# Substitutions in a minibinder against a TlpA family protein disulfide reductase

The target is a TlpA family protein disulfide reductase from a Gemmatimonadota bacterium.

Target sequence: MNSLGQLQGKVVLLDFWATWCNPCVAKMPYVAEMYERYRDQGFIVIGLHAAYMADNLDDFVSQHDYAFPIALDTGETYRRYGLDSGGPIPHYILIDRDNRIALVNDLPTEDQIKALLQAGN

Starting binder sequence: RLRRWRGRKVVEIESSANDDGFRLRITVYRNPETGILEISLDDDSADGLSDEAERIVARALREAIELALASQ

All structures and outcomes here are computed predictions, untested by experiment.

## R6E, L41F, I65L

Problem: How do these substitutions fare against the starting binder, the initial baseline?

Solution: Predicted binding is much weaker, and the variant has no reliable placement. In the baseline, strand residue Leu41 meets target Thr77 and helix residue Ile65 meets target Ile46, while loop residue Arg6 has no lasting contact. Both contact positions stay hydrophobic, so shape may matter.

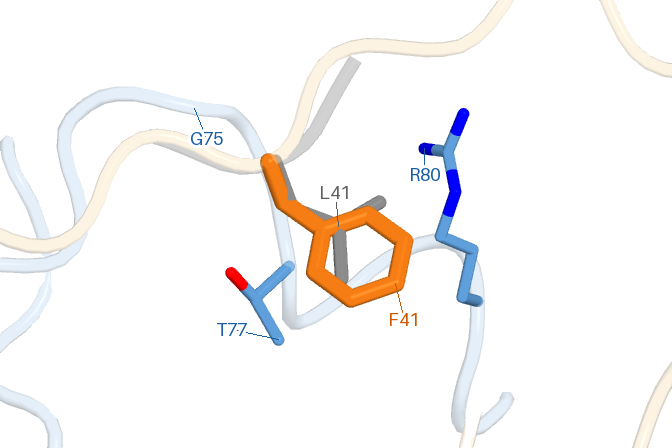
L41F appears beside target Thr77 and Arg80, with the old side chain gray, the new orange and target residues blue. Each close-up shows one of several predicted models, with close polar atoms joined by dashes; the discussion ignores those that don't recur across predictions.

## I39L, L41F, A58G, E66L

Problem: What follows from altering strand and helix together?

Solution: The variant greatly underperforms in silico, leaving its position uncertain. Baseline Ile39 pairs with the target backbone at Leu72, Thr74 and Gly75. Binder Leu66 cannot reproduce glutamate's salt bridge to target Lys10, and Gly58 may loosen the binder's helix.

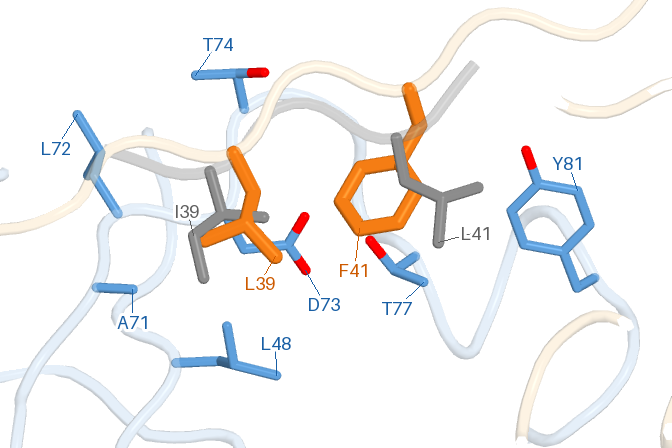
I39L and L41F are shown with target Ala71, Leu72 and Thr77.

## N31K, R59W, L69Y

Problem: What do a lysine and two aromatic rings do?

Solution: Predicted affinity is far lower. Binder Lys31 gains a salt bridge to target Asp58, and Tyr69 still meets target Pro69. However, Trp59 only grazes target Asn99, where arginine packed, and binder Asp43 stops packing against target Arg80.

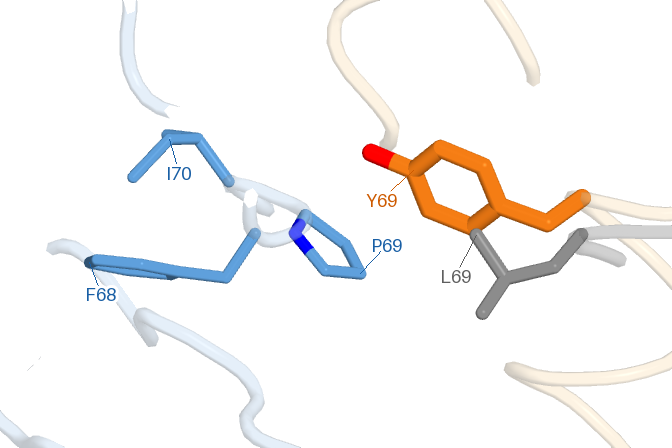
L69Y is shown with target Phe68, Pro69 and Ile70.

## R6L, E38I, E54M

Problem: What if three charged residues become hydrophobic?

Solution: The combination is predicted to be strongly deleterious. Binder Ile38 keeps target Leu72 but loses Thr74. Met54 reaches target Tyr81, which binder Leu61 leaves, and binder Ile39 loses its backbone bond to target Gly75, suggesting poorer strand pairing.

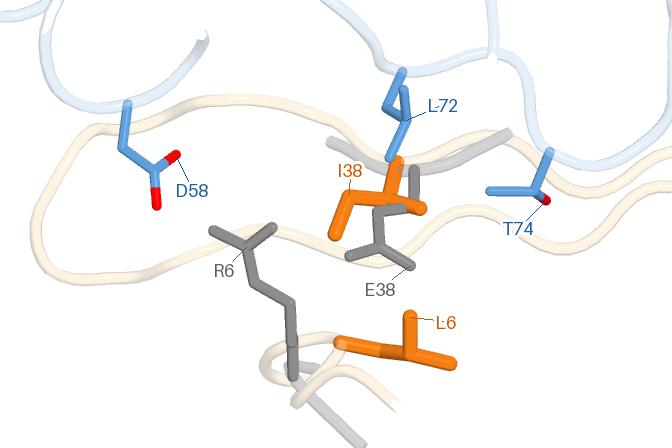
E38I and R6L appear with target Asp58, Leu72 and Thr74.

## L37I, E38D, A58F, I65E

Problem: How does a reshaped strand combine with new bulk and charge in the helix?

Solution: Modelled binding is far weaker, with no dependable arrangement. Baseline Leu37 and Glu38 lie along target Ala71, Leu72 and Thr74. In the binder's helix, Phe58 may crowd target Ile95, and Glu65 would bring charge to nonpolar target Ile46.

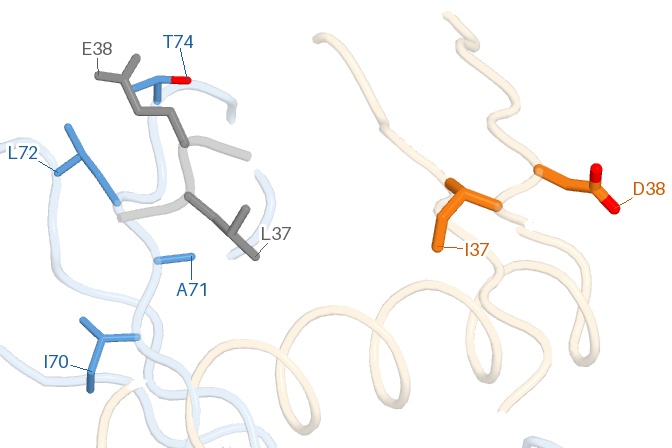
L37I and E38D are overlaid on the baseline pose beside target Ala71, Leu72 and Thr74.

## I39R, L49V, R55V, R59K

Problem: What happens when arginine enters the strand and leaves two helix positions?

Solution: Expected affinity drops sharply, and no trustworthy complex emerges. Binder Arg39 may suit nonpolar target Ala71 less than isoleucine does. Val55 removes a positive charge near target Arg100, but also the side chain that bonds to target Asp98's backbone.

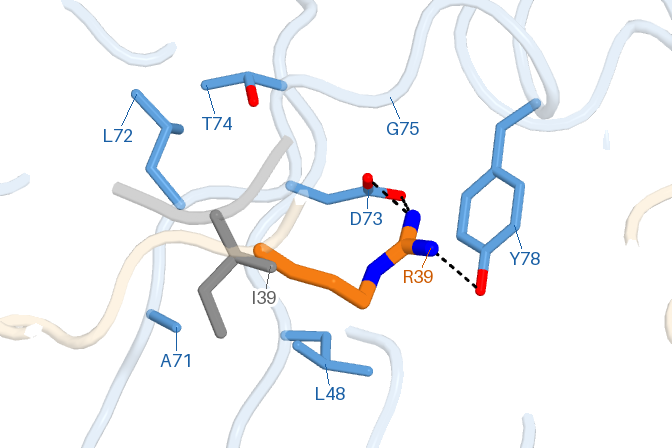
I39R is shown with target Ala71, Leu72 and Thr74.

## R6K, I36A, L49A

Problem: How do shorter side chains fare?

Solution: They underperform severely in silico, and the binder cannot be placed with confidence. Baseline Ile36 covers target Leu57, Asp58 and Val61, while Leu49 rests against target Arg80. Alanine is probably too small to replace that packing.

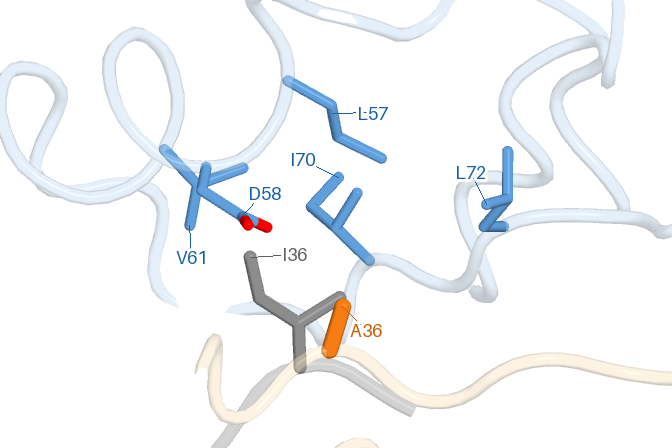
I36A appears with target Leu57, Asp58 and Val61.

## S40D, D43E, E54R

Problem: What does rearranging charges do?

Solution: Predicted binding is much weaker. Binder Glu43 preserves the salt bridge to target Arg80, and Asp40 only brushes target Thr74. Arg54 packs against target Ile101, while binder Leu61 loses target Tyr81. The added positive charge may be unwelcome near target Arg80.

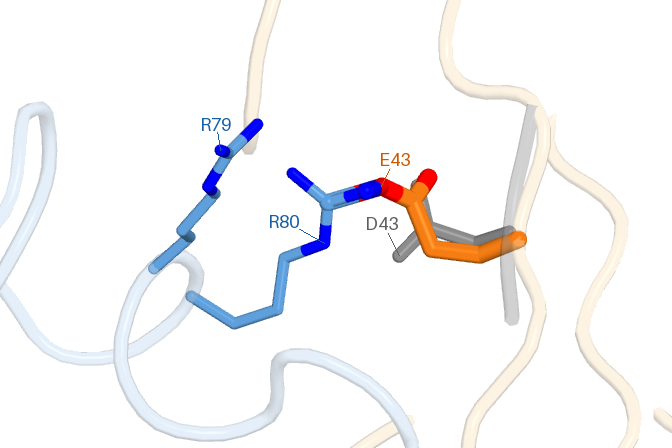
D43E is shown with target Arg79 and Arg80.

## R6H, E38R, L49G, A58R

Problem: How do two interface arginines fare alongside altered loops?

Solution: Predicted affinity is lower. Binder Arg58 bonds to target Asn99's backbone, and Glu54 gains a salt bridge to target Arg80. Losses may outweigh this: binder Arg38, Ile39, Leu41 and Gly49 give up contacts with target Leu72, Gly75, Thr77 and Arg80, respectively.

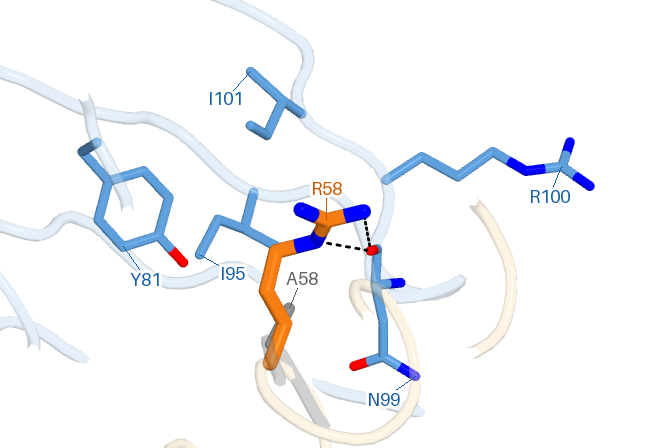
A58R appears with target Ile95, Asn99 and Ile101.

## N31S, L41A, L69F

Problem: What comes of smaller strand residues and a larger helix residue?

Solution: The set is predicted to be highly deleterious, and the docking is unresolved. Binder Ala41 may fall short of target Thr77, and Phe69 may fit target Pro69 poorly. Baseline Asn31 has no stable contact to lose.

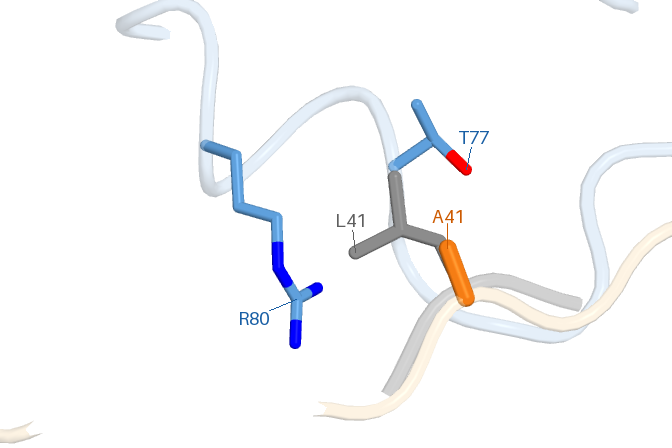
L41A is shown with target Thr77 and Arg80.

## E38I, A58S, L61F, R62H

Problem: How does a remodelled helix face combine with a strand isoleucine?

Solution: This variant underperforms in silico. Binder Ser58 and His62 keep their predecessors' partners, while Phe61 trades target Tyr81 for Leu48 and Thr77. The binder's strand appears looser: Ile38 makes only glancing contact, Ile39 loses its bond to target Gly75, and Leu41 leaves target Thr77.

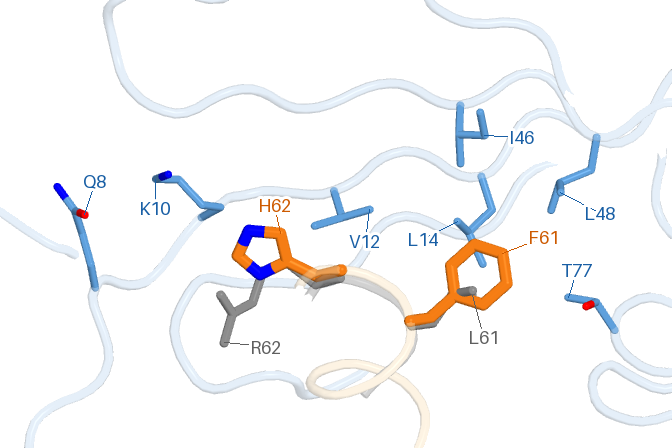
R62H and L61F appear with target Lys10, Val12 and Leu14.

## S40D, D44S, E54D

Problem: What does redistributing aspartates do?

Solution: Predicted binding is stronger, and this variant becomes the baseline. Binder Glu54 only skimmed target Asn99 and Ile101, whereas the shorter Asp54 forms a salt bridge with target Arg80. Binder Asp40 remains peripheral and Ser44 has no persistent contact. The bridge plausibly explains the gain despite some lost packing, although D54 is not introduced alone.

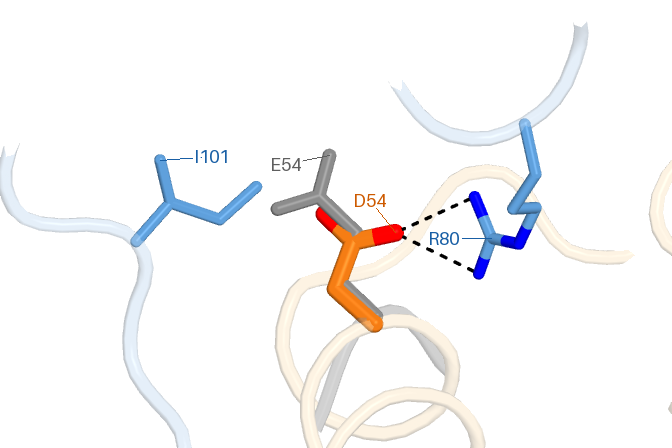
E54D is shown with target Arg80 and Ile101.

## I36R, A53M, R62Q, I65V

Problem: What results from a strand arginine and three helix substitutions?

Solution: Computed affinity is far lower, with no credible binding geometry. Binder Arg36 would put charge beside target Leu57 and Val61. Gln62 and Val65 shorten binder side chains that reached target Val12 and Ile46, possibly thinning the hydrophobic contact.

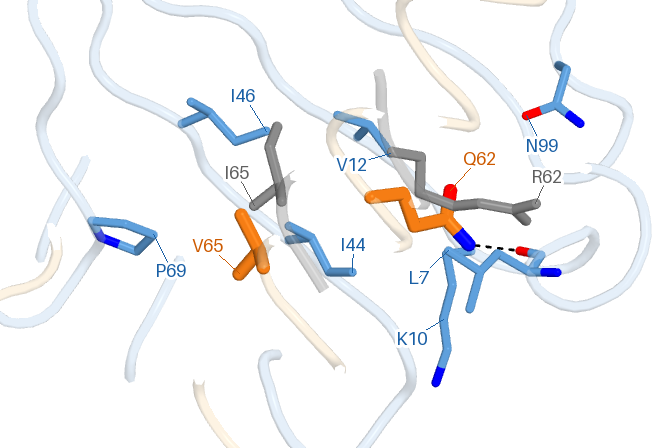
R62Q and I65V appear with target Lys10, Val12 and Ile46.

## S15G, L24V, N31D, D43E

Problem: How do substitutions across all three strands fare?

Solution: The variant outperforms the baseline in silico and replaces it. Binder Glu43 keeps the salt bridge to target Arg80 with a longer side chain, and binder Gly48 gains a backbone hydrogen bond to that arginine, which may help. Binder Gly15 and Val24 lie off the interface, and Asp31 sits near like-charged target Asp58. No single substitution can be credited.

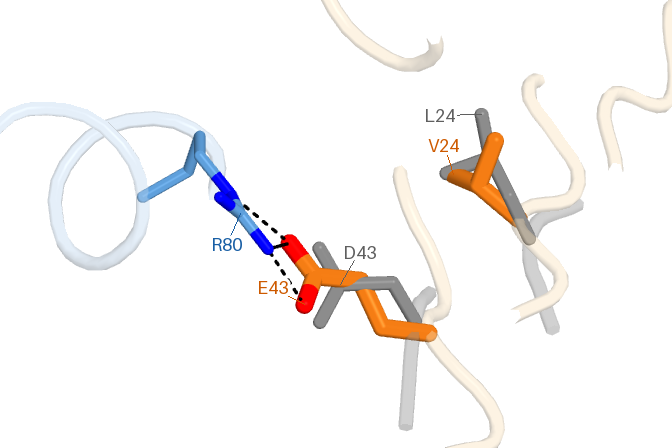
D43E and L24V are shown with target Arg80.

## R1S, A46E, G48A

Problem: What do substitutions confined to loops do?

Solution: They are predicted to be neutral, so the baseline stays. Binder positions 1 and 46 have no regular target partner before or after. Ala48 loses glycine's backbone bond to target Arg80, suggesting that bond is dispensable.

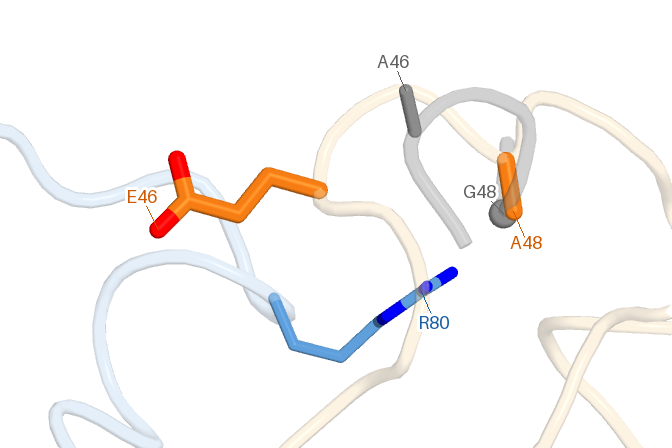
G48A and A46E appear with target Arg80.

## I36Y, L41Q, R62H

Problem: What happens when packing positions acquire new hydrogen-bonding groups?

Solution: Modelled binding is much weaker. Binder Tyr36 bonds to target Asp58 but loses target Val61, Gln41 bonds to target Thr77, and His62 retains arginine's packing partners. The new bonds may not repay the lost hydrophobic burial.

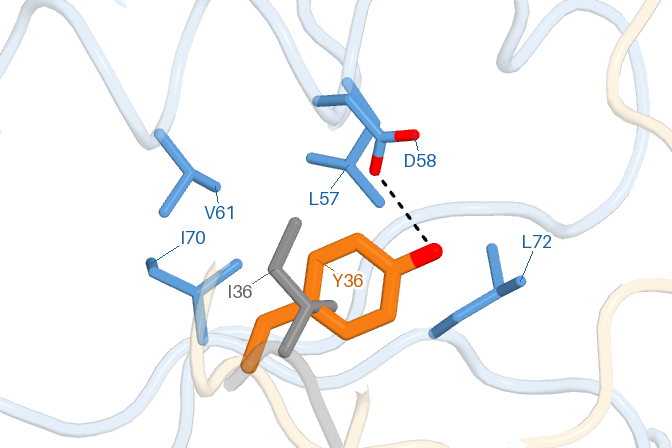
I36Y is shown with target Leu57, Asp58 and Val61.

## L2T, D40A, G48A, R62K

Problem: How does a helix lysine fare with three peripheral substitutions?

Solution: Predicted affinity is essentially unchanged, and the baseline is kept. Binder Lys62 still meets target Val12, adding hydrogen bonds to target Asn99 and the backbones of target Lys10 and Asp96. Binder Thr2 and Ala40 make little or no contact, and Ala48 again loses the bond to target Arg80.

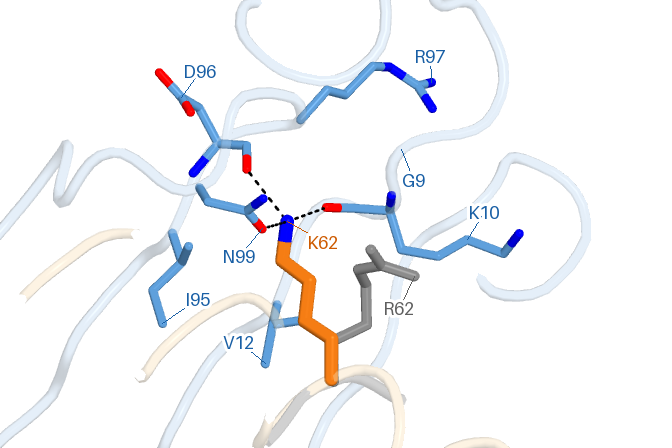
R62K appears with target Lys10, Val12, Asp96 and Asn99.

## I36K, L41V, R59K, R62T

Problem: What do two lysines and two short, branched residues do?

Solution: Together they are predicted to be strongly deleterious. Binder Lys36 gains a salt bridge to target Asp58 but loses target Val61, and Val41 scarcely reaches target Thr77. Binder Lys59 and Thr62 keep the existing contacts, so lost strand packing is the likelier cause.

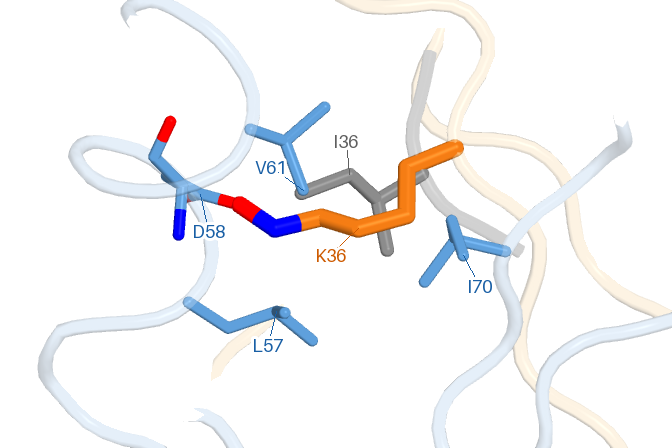
I36K is shown with target Leu57, Asp58 and Val61.

## D54N, R55K, R62P

Problem: How does the helix respond to an amide, a lysine and a proline?

Solution: Predicted binding is weaker. Binder Asn54 reduces the salt bridge with target Arg80 to a hydrogen bond, and Lys55 remains near positively charged target Arg100. Pro62 loses target Lys10 and may strain the binder's helix.

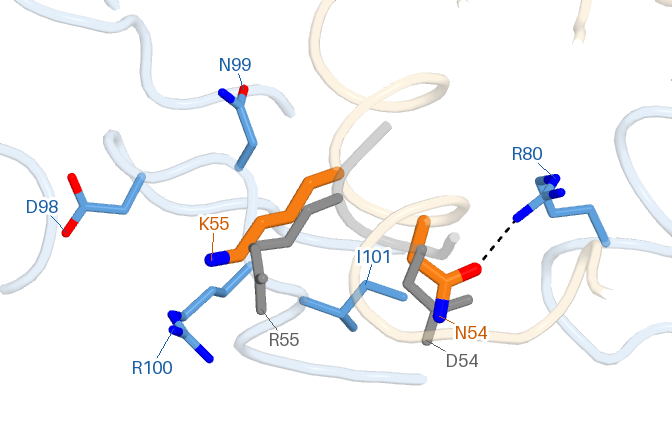
R55K and D54N appear with target Arg80, Asn99 and Arg100.

## S15G, L24V, N31D, S40D, D43E, D44S, E54D

The best design in silico carries these seven substitutions and has a confidently modelled interface.

Final binder sequence: RLRRWRGRKVVEIEGSANDDGFRVRITVYRDPETGILEIDLDESSADGLSDEADRIVARALREAIELALASQ

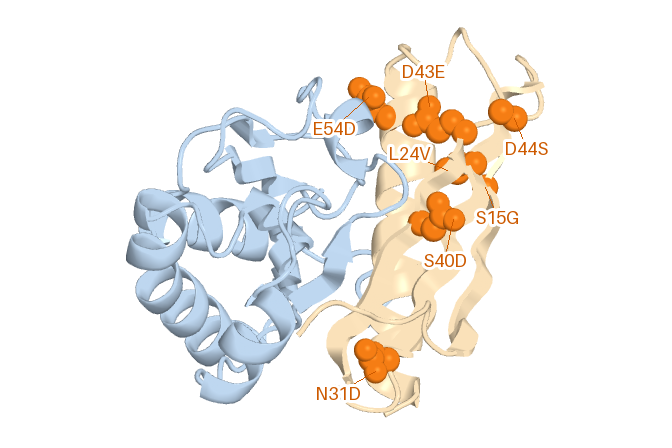
The final complex shows the target in pale blue, the binder in pale orange and side chains changed from the start as orange spheres.

The predictions favor a binder strand whose Leu37 and Ile39 pair with the target backbone between Ile70 and Gly75. Around it they favor medium-sized aliphatic side chains: binder Ile36 against target Leu57 and Val61, and binder Leu41, Leu61, Ile65 and Leu69 against target Thr77, Leu14, Ile46 and Pro69, respectively. A small alanine suits binder position 58, and arginine or lysine suits position 62.

They also favor acids facing the target's basic residues, with binder Glu43 and Asp54 at target Arg80 and binder Glu66 at target Lys10.

They disfavor shrinking the aliphatic positions or making them aromatic or charged, even for a new polar bond, and placing glycine or proline in the helix. Because every variant combines substitutions, these preferences for individual positions remain inferences.